Our target is an LprI family lysozyme inhibitor from Pseudomonadaceae: MKLLAILAVLALSPSTYASDYFENISGIEFSADSTEKCFNFDSLRTYNCIQHFYTESQEALERTFKRISSEVKRDNTLLTDSQEKWLAFRKSECKLRAASASAFQNPTAQGQLFFEACATELNNERVNKLNSIQLGCDSCLQ

We began with this 78-residue minibinder: NNLSPKQQRVLEGAQEFAEDNGIDDFANEKEMRAVIKDAIKAEGLLLGDPDFELTEEEEDEVMEYLNEFLAERRKKKQ

Predicted complex (target, then binder):
């Protein structure tokens, strides 16, 4: 039984796969391990690269919030209120960063791409914070 | 050419991609259409219109002009 558990852990090495952007077009490889590196490409690859990370971060955030919500046994008003206010913060912060960045960047880059790069960073940070909430003890969030 | 303003902007995006990456010939029609679809998405982003799209016929017309553009680039590199 203990050997089967070890093998299951080895089969769950997904972190090396899910985060990176990768495309191959006409033998040219495009890869990035962060949204910051997405901006080193032409505008079409930059768009796809940002969309890859942004989509994954949105899905991770939604998945994490649903899981945490389902683990709360009682009124989750504190959790939902915290998330609503955090989303409002994300919107304001990423609008600020997008406005600052677009004045000095590639003219084909748009504020939406800078907004989504910012949101990706904040989404991933929020996922980490939500995962740190202790839900499985008698004295934890109820 | 006979392209609509929407098709012309999409074509220009695909041409720029090919120039920026030194692409003189795509591996196949599917790859070229995928790049055109990427250019359509990028144009929708710039316009703030997530429903911006071309019909398959409109894409085919863009592909014809893109092929002509790439053929000219290949001639210049002889």
């Amino acid at each position: 039984m203990k050997l089967l558990a070890i093998l299951a852990v080895l089969a769950l090495s997904p972190s090396t796969y899910a985060s990176d952007y990768f495309e191959n077009i006409s033998g040219i490889e495009f890869s990035a391990d962060s949204t910051e590196k997405c901006f080193n490409f032409d505008s079409l690859r930059t768009y796809n690269c940002i969309q890859h990370f942004y989509t994954e971060s949105q899905e991770a955030l939604e998945r994490t919030f649903k899981r945490i919500s389902s683990e709360v046994k009682r009124d989750n008003t504190l959790l939902t209120d915290s998330q609503e206010k955090w989303l409002a913060f994300r919107k304001s912060e990423c609008k600020l960063r997008a406005a600052s960045a677009s004045a000095f960047q590639n003219p084909t880059a748009q504020g939406q791409l800078f907004f989504e790069a910012c949101a990706t960073e904040l989404n991933n940070e929020r996922v980490n914070k939500l995962n740190s909430i202790q839900l499985g003890c008698d004295s934890c969030l109820q | 050419n006979n392209l609509s303003p929407k098709q012309q902007r999409v074509l220009e995006g695909a041409q720029e991609f090919a120039e920026d990456n030194g692409i003189d010939d795509f591996a196949n029609e599917k790859e070229m259409r995928a790049v055109i679809k990427d250019a359509i998405k990028a144009e929708g982003l710039l316009l703030g219109d997530p429903d911006f799209e071309l019909t398959e016929e409109e894409e085919d017309e863009v592909m014809e002009y893109l092929n002509e553009f790439l053929a000219e680039r290949r001639k210049k590199k002889q």

The site had a strand region, where the target's Ile25, Ile28 and Phe30 offered nonpolar surface near Glu23 and the loop residue Ser26. It also had a helical region, running from Ser43 to Gln51 just after the loop residue Asp42, and from Ala109 to Glu116. The binder met these with two helices and the loop between them. Every structure and outcome here was computed rather than measured, and could be mistaken.

## Candidate 1

The predicted effect of Phe17→Glu + Phe26→Gln + Glu31→Leu on binding was strongly negative. Both phenylalanines had lain against the target's Ile25, and Glu31 had hydrogen-bonded to its Ser26. The variant could not be placed reliably, and with three substitutions we could not divide the blame.

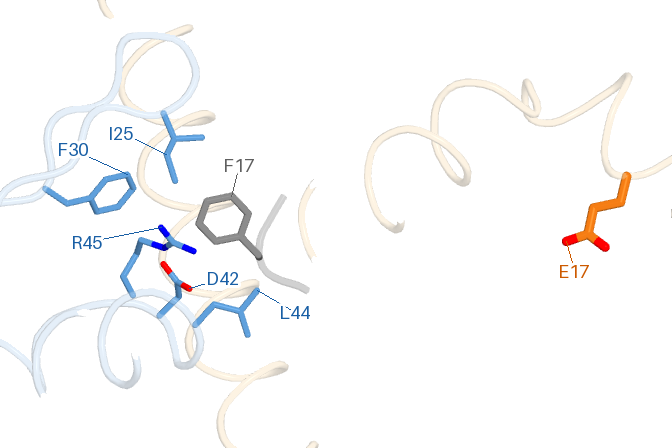
Phe17→Glu is overlaid on the earlier pose, with the old side chain gray, the new one orange, and target Ile25, Phe30, Asp42, Leu44 and Arg45 blue. Each close-up shows one of several predicted models, with close polar atoms joined by dashes; only those that persist from model to model count as bonds in the text.

## Candidate 2

For the Phe17→Asn variant, predicted binding deteriorated sharply, leaving no dependable complex. From the first helix, Phe17 had touched the target's Ile25, Phe30, Asp42, Leu44 and Arg45. A small polar amide probably could not replace a broad ring on that partly greasy surface.

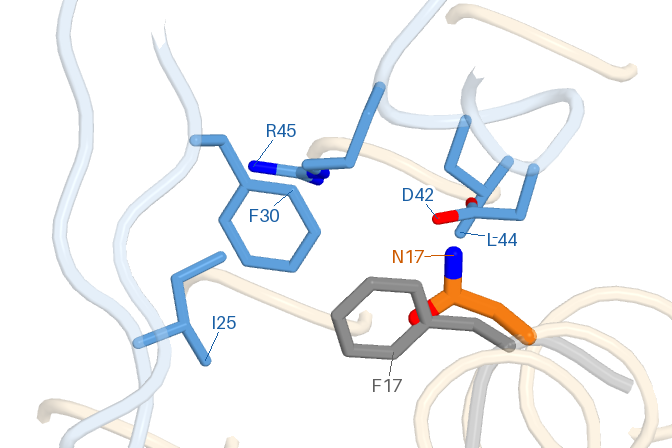
Phe17→Asn is overlaid on the earlier pose among target Ile25, Phe30, Asp42, Leu44 and Arg45.

## Candidate 3

Per the model, Glu31→Leu greatly lowered affinity. On the second helix, Glu31 had rested against the target's Ile25 and hydrogen-bonded to both the backbone and side chain of its Ser26. Leucine's side chain can make neither bond, which may be why no convincing arrangement emerged.

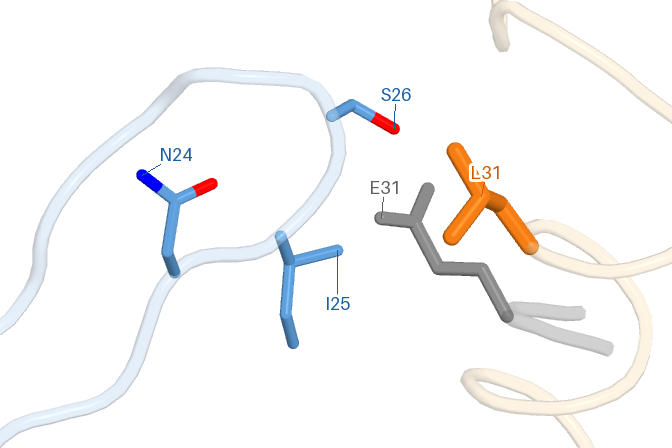
Glu31→Leu appears beside target Asn24, Ile25 and Ser26.

## Candidate 4

The computed effect of Phe26→Thr + Leu46→Ala was a large loss of binding. Phe26, in the binder's loop, had covered the target's Ile25, while Leu46, on the second helix, had met its Gln110. Shrinking either could have removed useful packing, but the new geometry was too uncertain to tell.

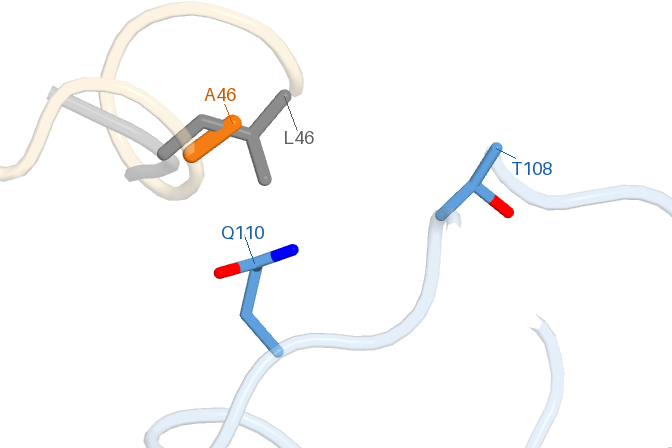
Leu46→Ala is superimposed on the earlier pose near target Thr108 and Gln110.

## Candidate 5

For Phe17→Tyr + Glu31→Asn + Leu45→Phe, modelled binding fell steeply, and no trustworthy structure resulted. Tyrosine added a hydroxyl to a well-packed ring, asparagine shortened the reach toward the target's Ser26, and phenylalanine added bulk opposite its Tyr47. Any of these could have contributed.

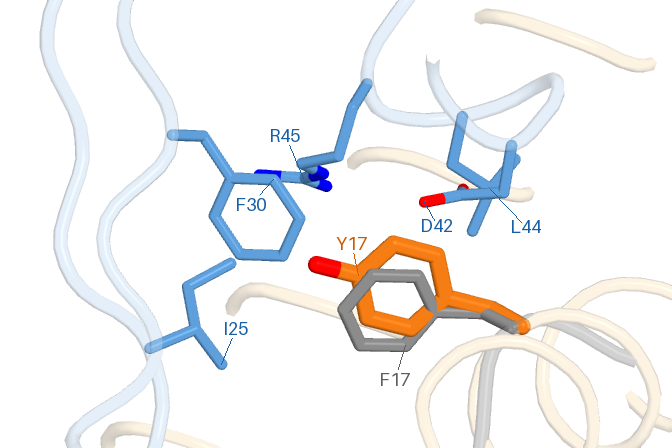
Phe17→Tyr is laid onto the earlier pose among target Ile25, Phe30, Asp42, Leu44 and Arg45.

## Candidate 6

According to the model, Lys41→Tyr weakened binding greatly. Lys41, on the second helix, had leaned on the target's Tyr47. Tyrosine kept that contact and added a hydrogen bond to target Gln51, while the binder's Leu46 shifted from target Gln110 to Ala109. These contacts did not explain the loss, so remember that an extra hydrogen bond guarantees nothing.

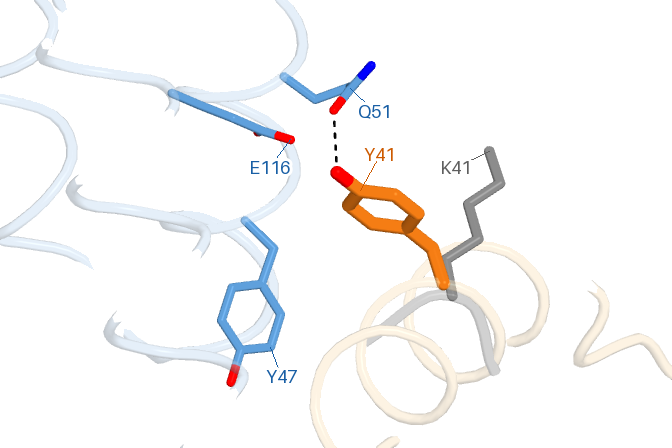
Lys41→Tyr is shown with target Tyr47, Gln51 and Glu116.

## Candidate 7

The expected effect of Asp20→Gln + Ile23→Met + Glu31→Asn on binding was severely negative. The original residues had touched the target's Asp42, Ile28 and Ser26, respectively, and their replacements could not be located with confidence. Candidate 3 made the loss of Glu31 a suspect, though it was not isolated here.

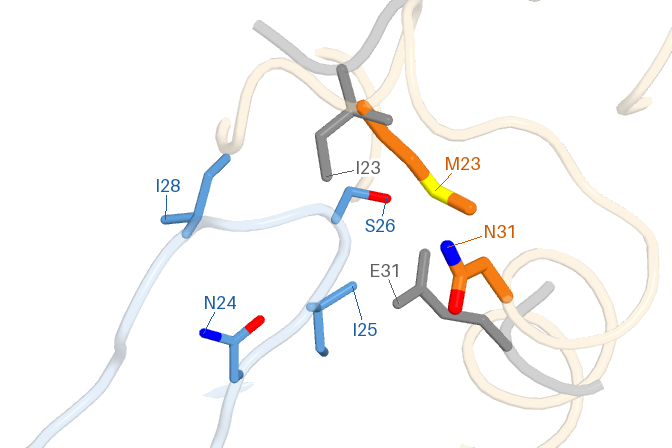
Glu31→Asn and Ile23→Met are overlaid on the earlier pose beside target Asn24, Ile25, Ser26 and Ile28.

## Candidate 8

For the Glu31→Ile variant, binding was predicted to deteriorate badly. Like leucine, isoleucine gave no reliable complex and had no polar group to offer the target's Ser26. Having target Ile25 nearby apparently did not make this a place for hydrocarbon alone.

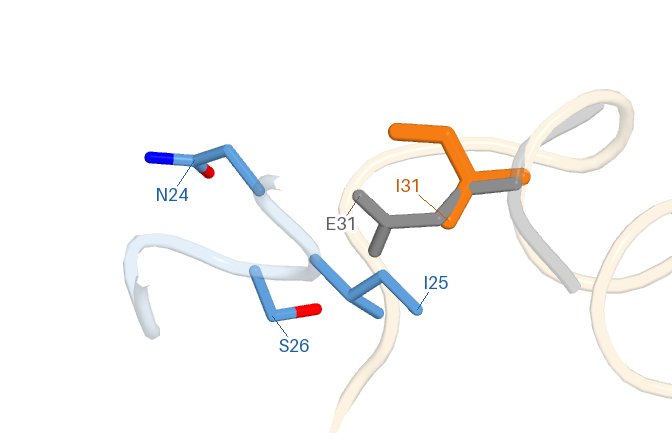
Glu31→Ile is laid onto the earlier pose near target Asn24, Ile25 and Ser26.

## Candidate 9

Per the model, Asn1→Gln + Val35→Ile + Asp38→Asn cut affinity sharply, and the binder's placement became uncertain. Asn1 had made no consistent contact, and Val35 had touched the target's Ile25. Asp38, on the second helix, had formed a salt bridge with target Arg45, so removing its charge was one plausible cause.

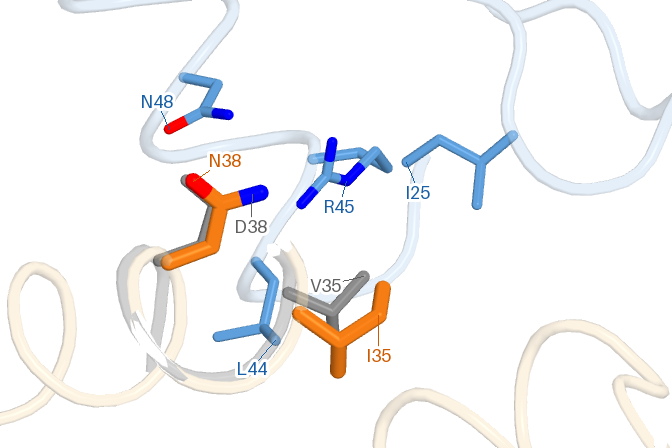
Asp38→Asn and Val35→Ile are superimposed on the earlier pose with target Ile25, Leu44, Arg45 and Asn48.

## Candidate 10

The predicted effect of Asp20→Glu + Leu45→Phe on binding was positive. Position 20, on the first helix, still lay against the target's Asp42. On the second helix, Phe45 kept leucine's contacts with target Tyr47, Gln112 and Leu113, and also reached Glu116. The larger ring may have covered this helical surface better, although neither substitution was tested alone. This became the best design so far, and we carried both forward.

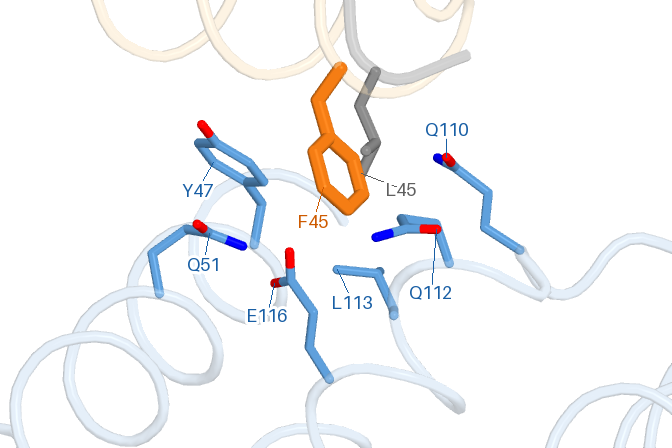
Leu45→Phe appears among target Tyr47, Gln112, Leu113 and Glu116.

## Candidate 11

For the Asp38→Phe variant, computed binding worsened greatly, with no credible bound arrangement. Aspartate had paired with the target's Arg45 and hydrogen-bonded to its Asn48. The ring removed a negative charge near target Glu23, but losing those polar partners, or adding bulk, probably cost much more.

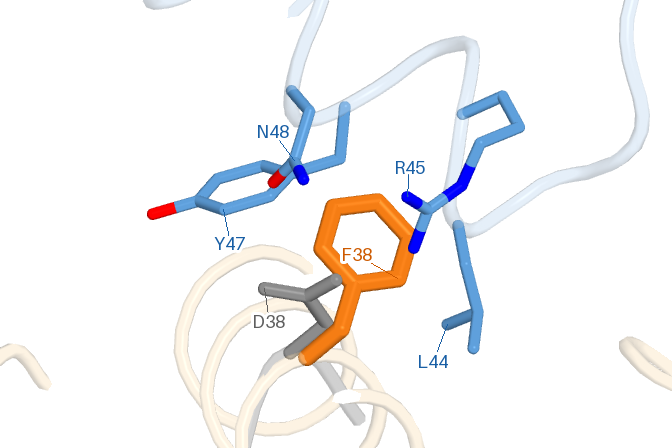
Asp38→Phe is overlaid on the earlier pose beside target Leu44, Arg45, Tyr47 and Asn48.

## Candidate 12

In the model, Glu20→Leu lowered affinity drastically. Glu20 had simply rested against the target's Asp42, and the variant gave no dependable contacts to compare. A nonpolar side chain may have been a poor neighbor for that carboxylate, but the size of the loss remained unexplained.

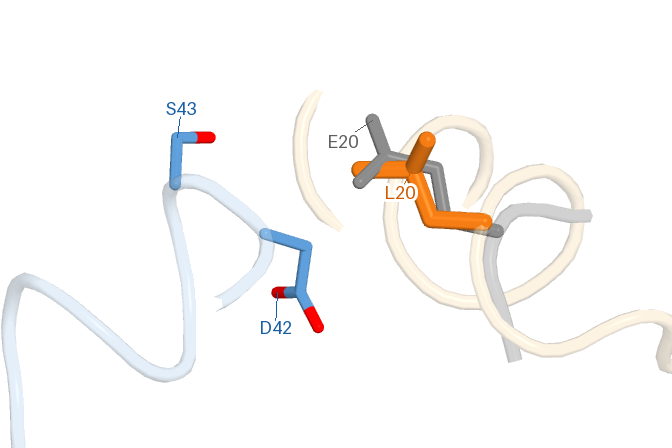
Glu20→Leu is shown beside target Asp42 and Ser43.

## Candidate 13

The modelled effect of Phe17→Val + Glu31→Thr + Phe45→His on binding was strongly negative. Val17 retained only the target's Asp42 and Leu44, and Thr31 merely grazed its Ile25 and Ser26. His45 hydrogen-bonded to target Gln51 and Glu116 but left Gln112 and Leu113, while the binder's Glu16 gained a bond to target Ser43. The new polar contacts apparently could not repay what was lost.

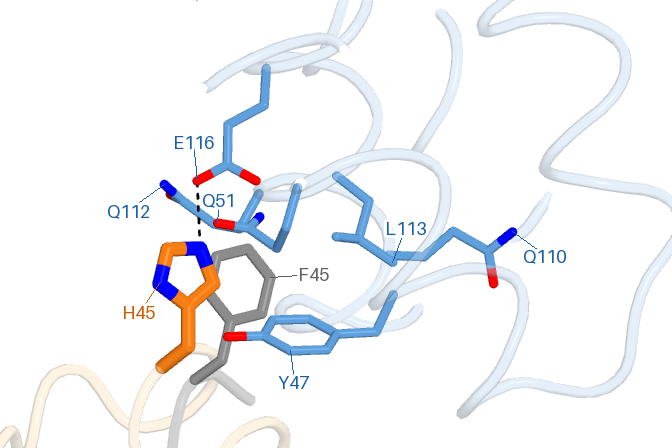
Phe45→His appears with target Tyr47, Gln51, Gln112, Leu113 and Glu116.

## Candidate 14

For the Asn21→Leu variant, expected binding dropped steeply, and the complex was poorly defined. On the first helix, Asn21 had touched the target's Phe30 and hydrogen-bonded to its Asp42. Leucine is similar in size, which suggested that the amide's bond mattered.

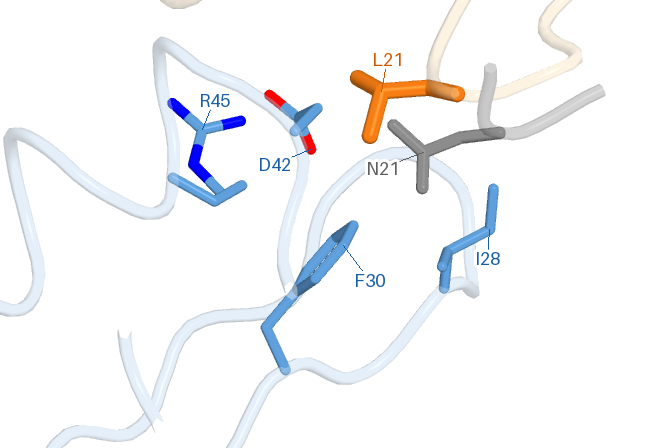
Asn21→Leu is shown among target Ile28, Phe30, Asp42 and Arg45.

## Candidate 15

Per the model, Phe17→Trp + Glu20→Asp + Glu31→Asp greatly reduced affinity. Trp17 hydrogen-bonded to the target's Asp42 but lost its Arg45, and Asp20 scarcely reached Asp42. Asp31 kept both bonds to target Ser26. Farther off, the binder's Ala39, Ala42 and Phe45 lost contact with target Leu44, Tyr47 and Glu116, respectively, although other contacts formed. Together, these conservative substitutions may have shifted how the second helix sat.

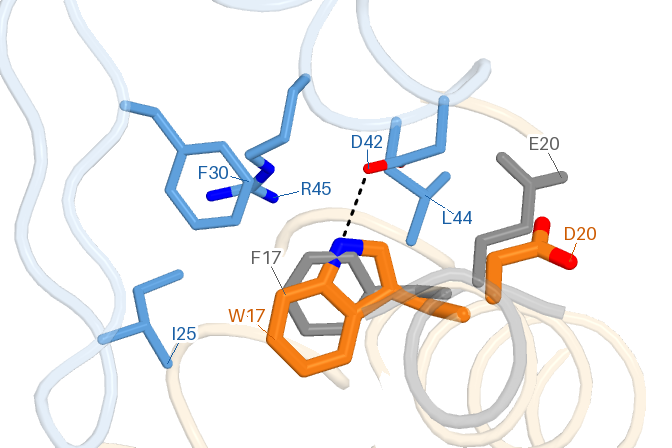
Phe17→Trp and Glu20→Asp appear with target Ile25, Phe30, Asp42, Leu44 and Arg45.

## Candidate 16

The computed effect of Ala42→Phe on binding was positive. On the second helix, alanine had touched only the target's Tyr47, whereas phenylalanine also reached its Ser43 and Leu44. The ring probably filled space that a methyl group had left open. Here one substitution earned the credit, and it joined the best design so far.

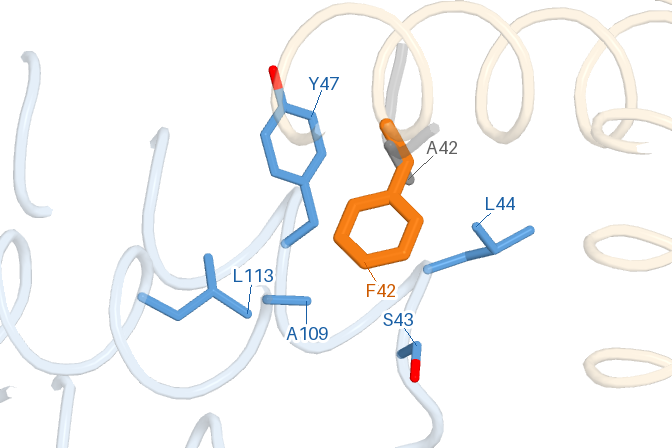
Ala42→Phe is shown among target Ser43, Leu44, Tyr47, Ala109 and Leu113.

## Candidate 17

For Gly13→Val + Asn21→Phe + Glu31→Tyr, predicted binding deteriorated severely, with no reliable placement. Gly13, on the first helix, had only brushed the target's Leu44. All three substitutions added bulk, and two replaced the hydrogen-bond partners of target Asp42 and Ser26, so crowding and lost bonds were both plausible.

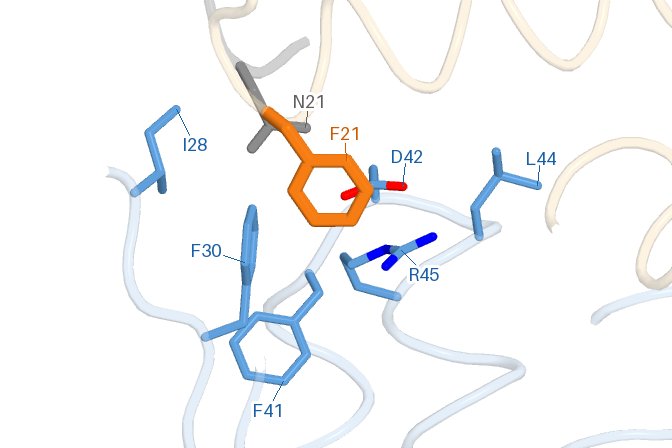
Asn21→Phe is laid onto the earlier pose near target Ile28, Phe30, Asp42 and Arg45.

## Candidate 18

According to the model, Glu31→Leu, now made in the best design so far, again lowered affinity greatly. This time we could read the contacts: leucine still lay against the target's Ile25 and Ser26, but without the hydrogen bonds. The binder's Val35 also left target Ile25, and Asp38 lost its bond to target Asn48. Glu31 may therefore have helped to position its helix.

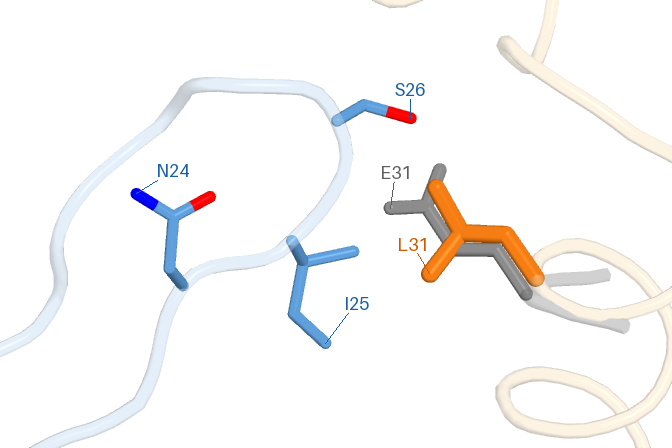
Glu31→Leu is drawn with target Asn24, Ile25 and Ser26.

## Candidate 19

The predicted effect of Glu20→Lys + Ala34→Lys + Leu46→Ile on binding was positive. Lys20 stayed against the target's Asp42, now with a complementary charge. On the second helix, where Ala34 had made no lasting contact, Lys34 formed a salt bridge with target Glu23 and touched Ile25, though it approached the like-charged Arg45. Ile46 kept leucine's contact with target Ala109 and added a backbone hydrogen bond to Gln112.

Elsewhere, the binder's Glu16 and Ala27 gained hydrogen bonds to target Ser43 and Ser26, respectively, while Phe17 lost target Leu44. Better charge matching may have helped, but no substitution was isolated. We kept all three.

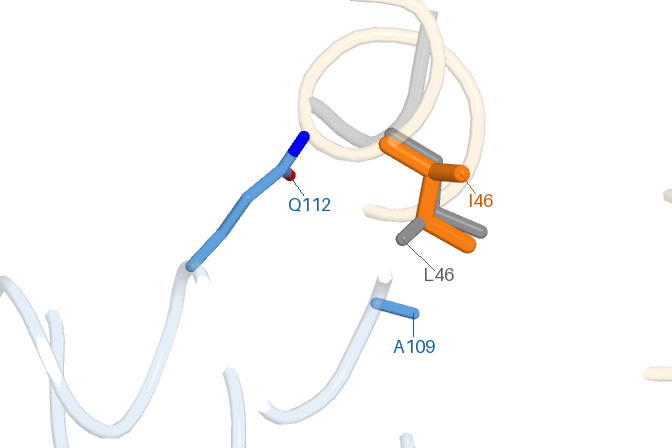
Leu46→Ile appears beside target Ala109 and Gln112.

## What the predictions favored

Candidate 19 was the best overall, ranking far above the start in predicted binding. It carried Asp20→Lys + Ala34→Lys + Ala42→Phe + Leu45→Phe + Leu46→Ile.

Here is its sequence: NNLSPKQQRVLEGAQEFAEKNGIDDFANEKEMRKVIKDAIKFEGFILGDPDFELTEEEEDEVMEYLNEFLAERRKKKQ

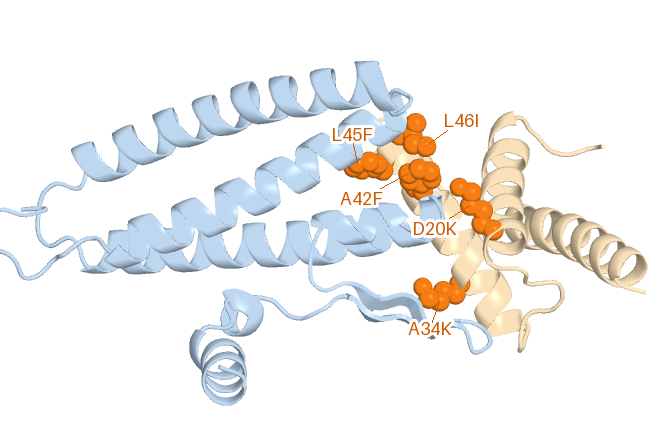
The whole final complex shows the target in pale blue, the binder in pale orange, and side chains that differ from the start as orange spheres.

So what did this target want? The predictions favored phenylalanine at binder position 17, against the target's Ile25 and Phe30, and at position 42, against its Leu44 and Tyr47. They also favored specific polar partners: binder Glu31 for target Ser26, Asn21 for target Asp42, and Asp38 for target Arg45. Phe45 and Ile46 on the target's helical surface, and Lys20 and Lys34 near its acidic residues, were supported only in combinations.

The predictions argued against nonpolar replacements at binder positions 20, 21, 31 and 38, a small polar residue at 17, and tyrosine at 41. They favored adding packing where there seemed to be room, while keeping the polar anchors in place.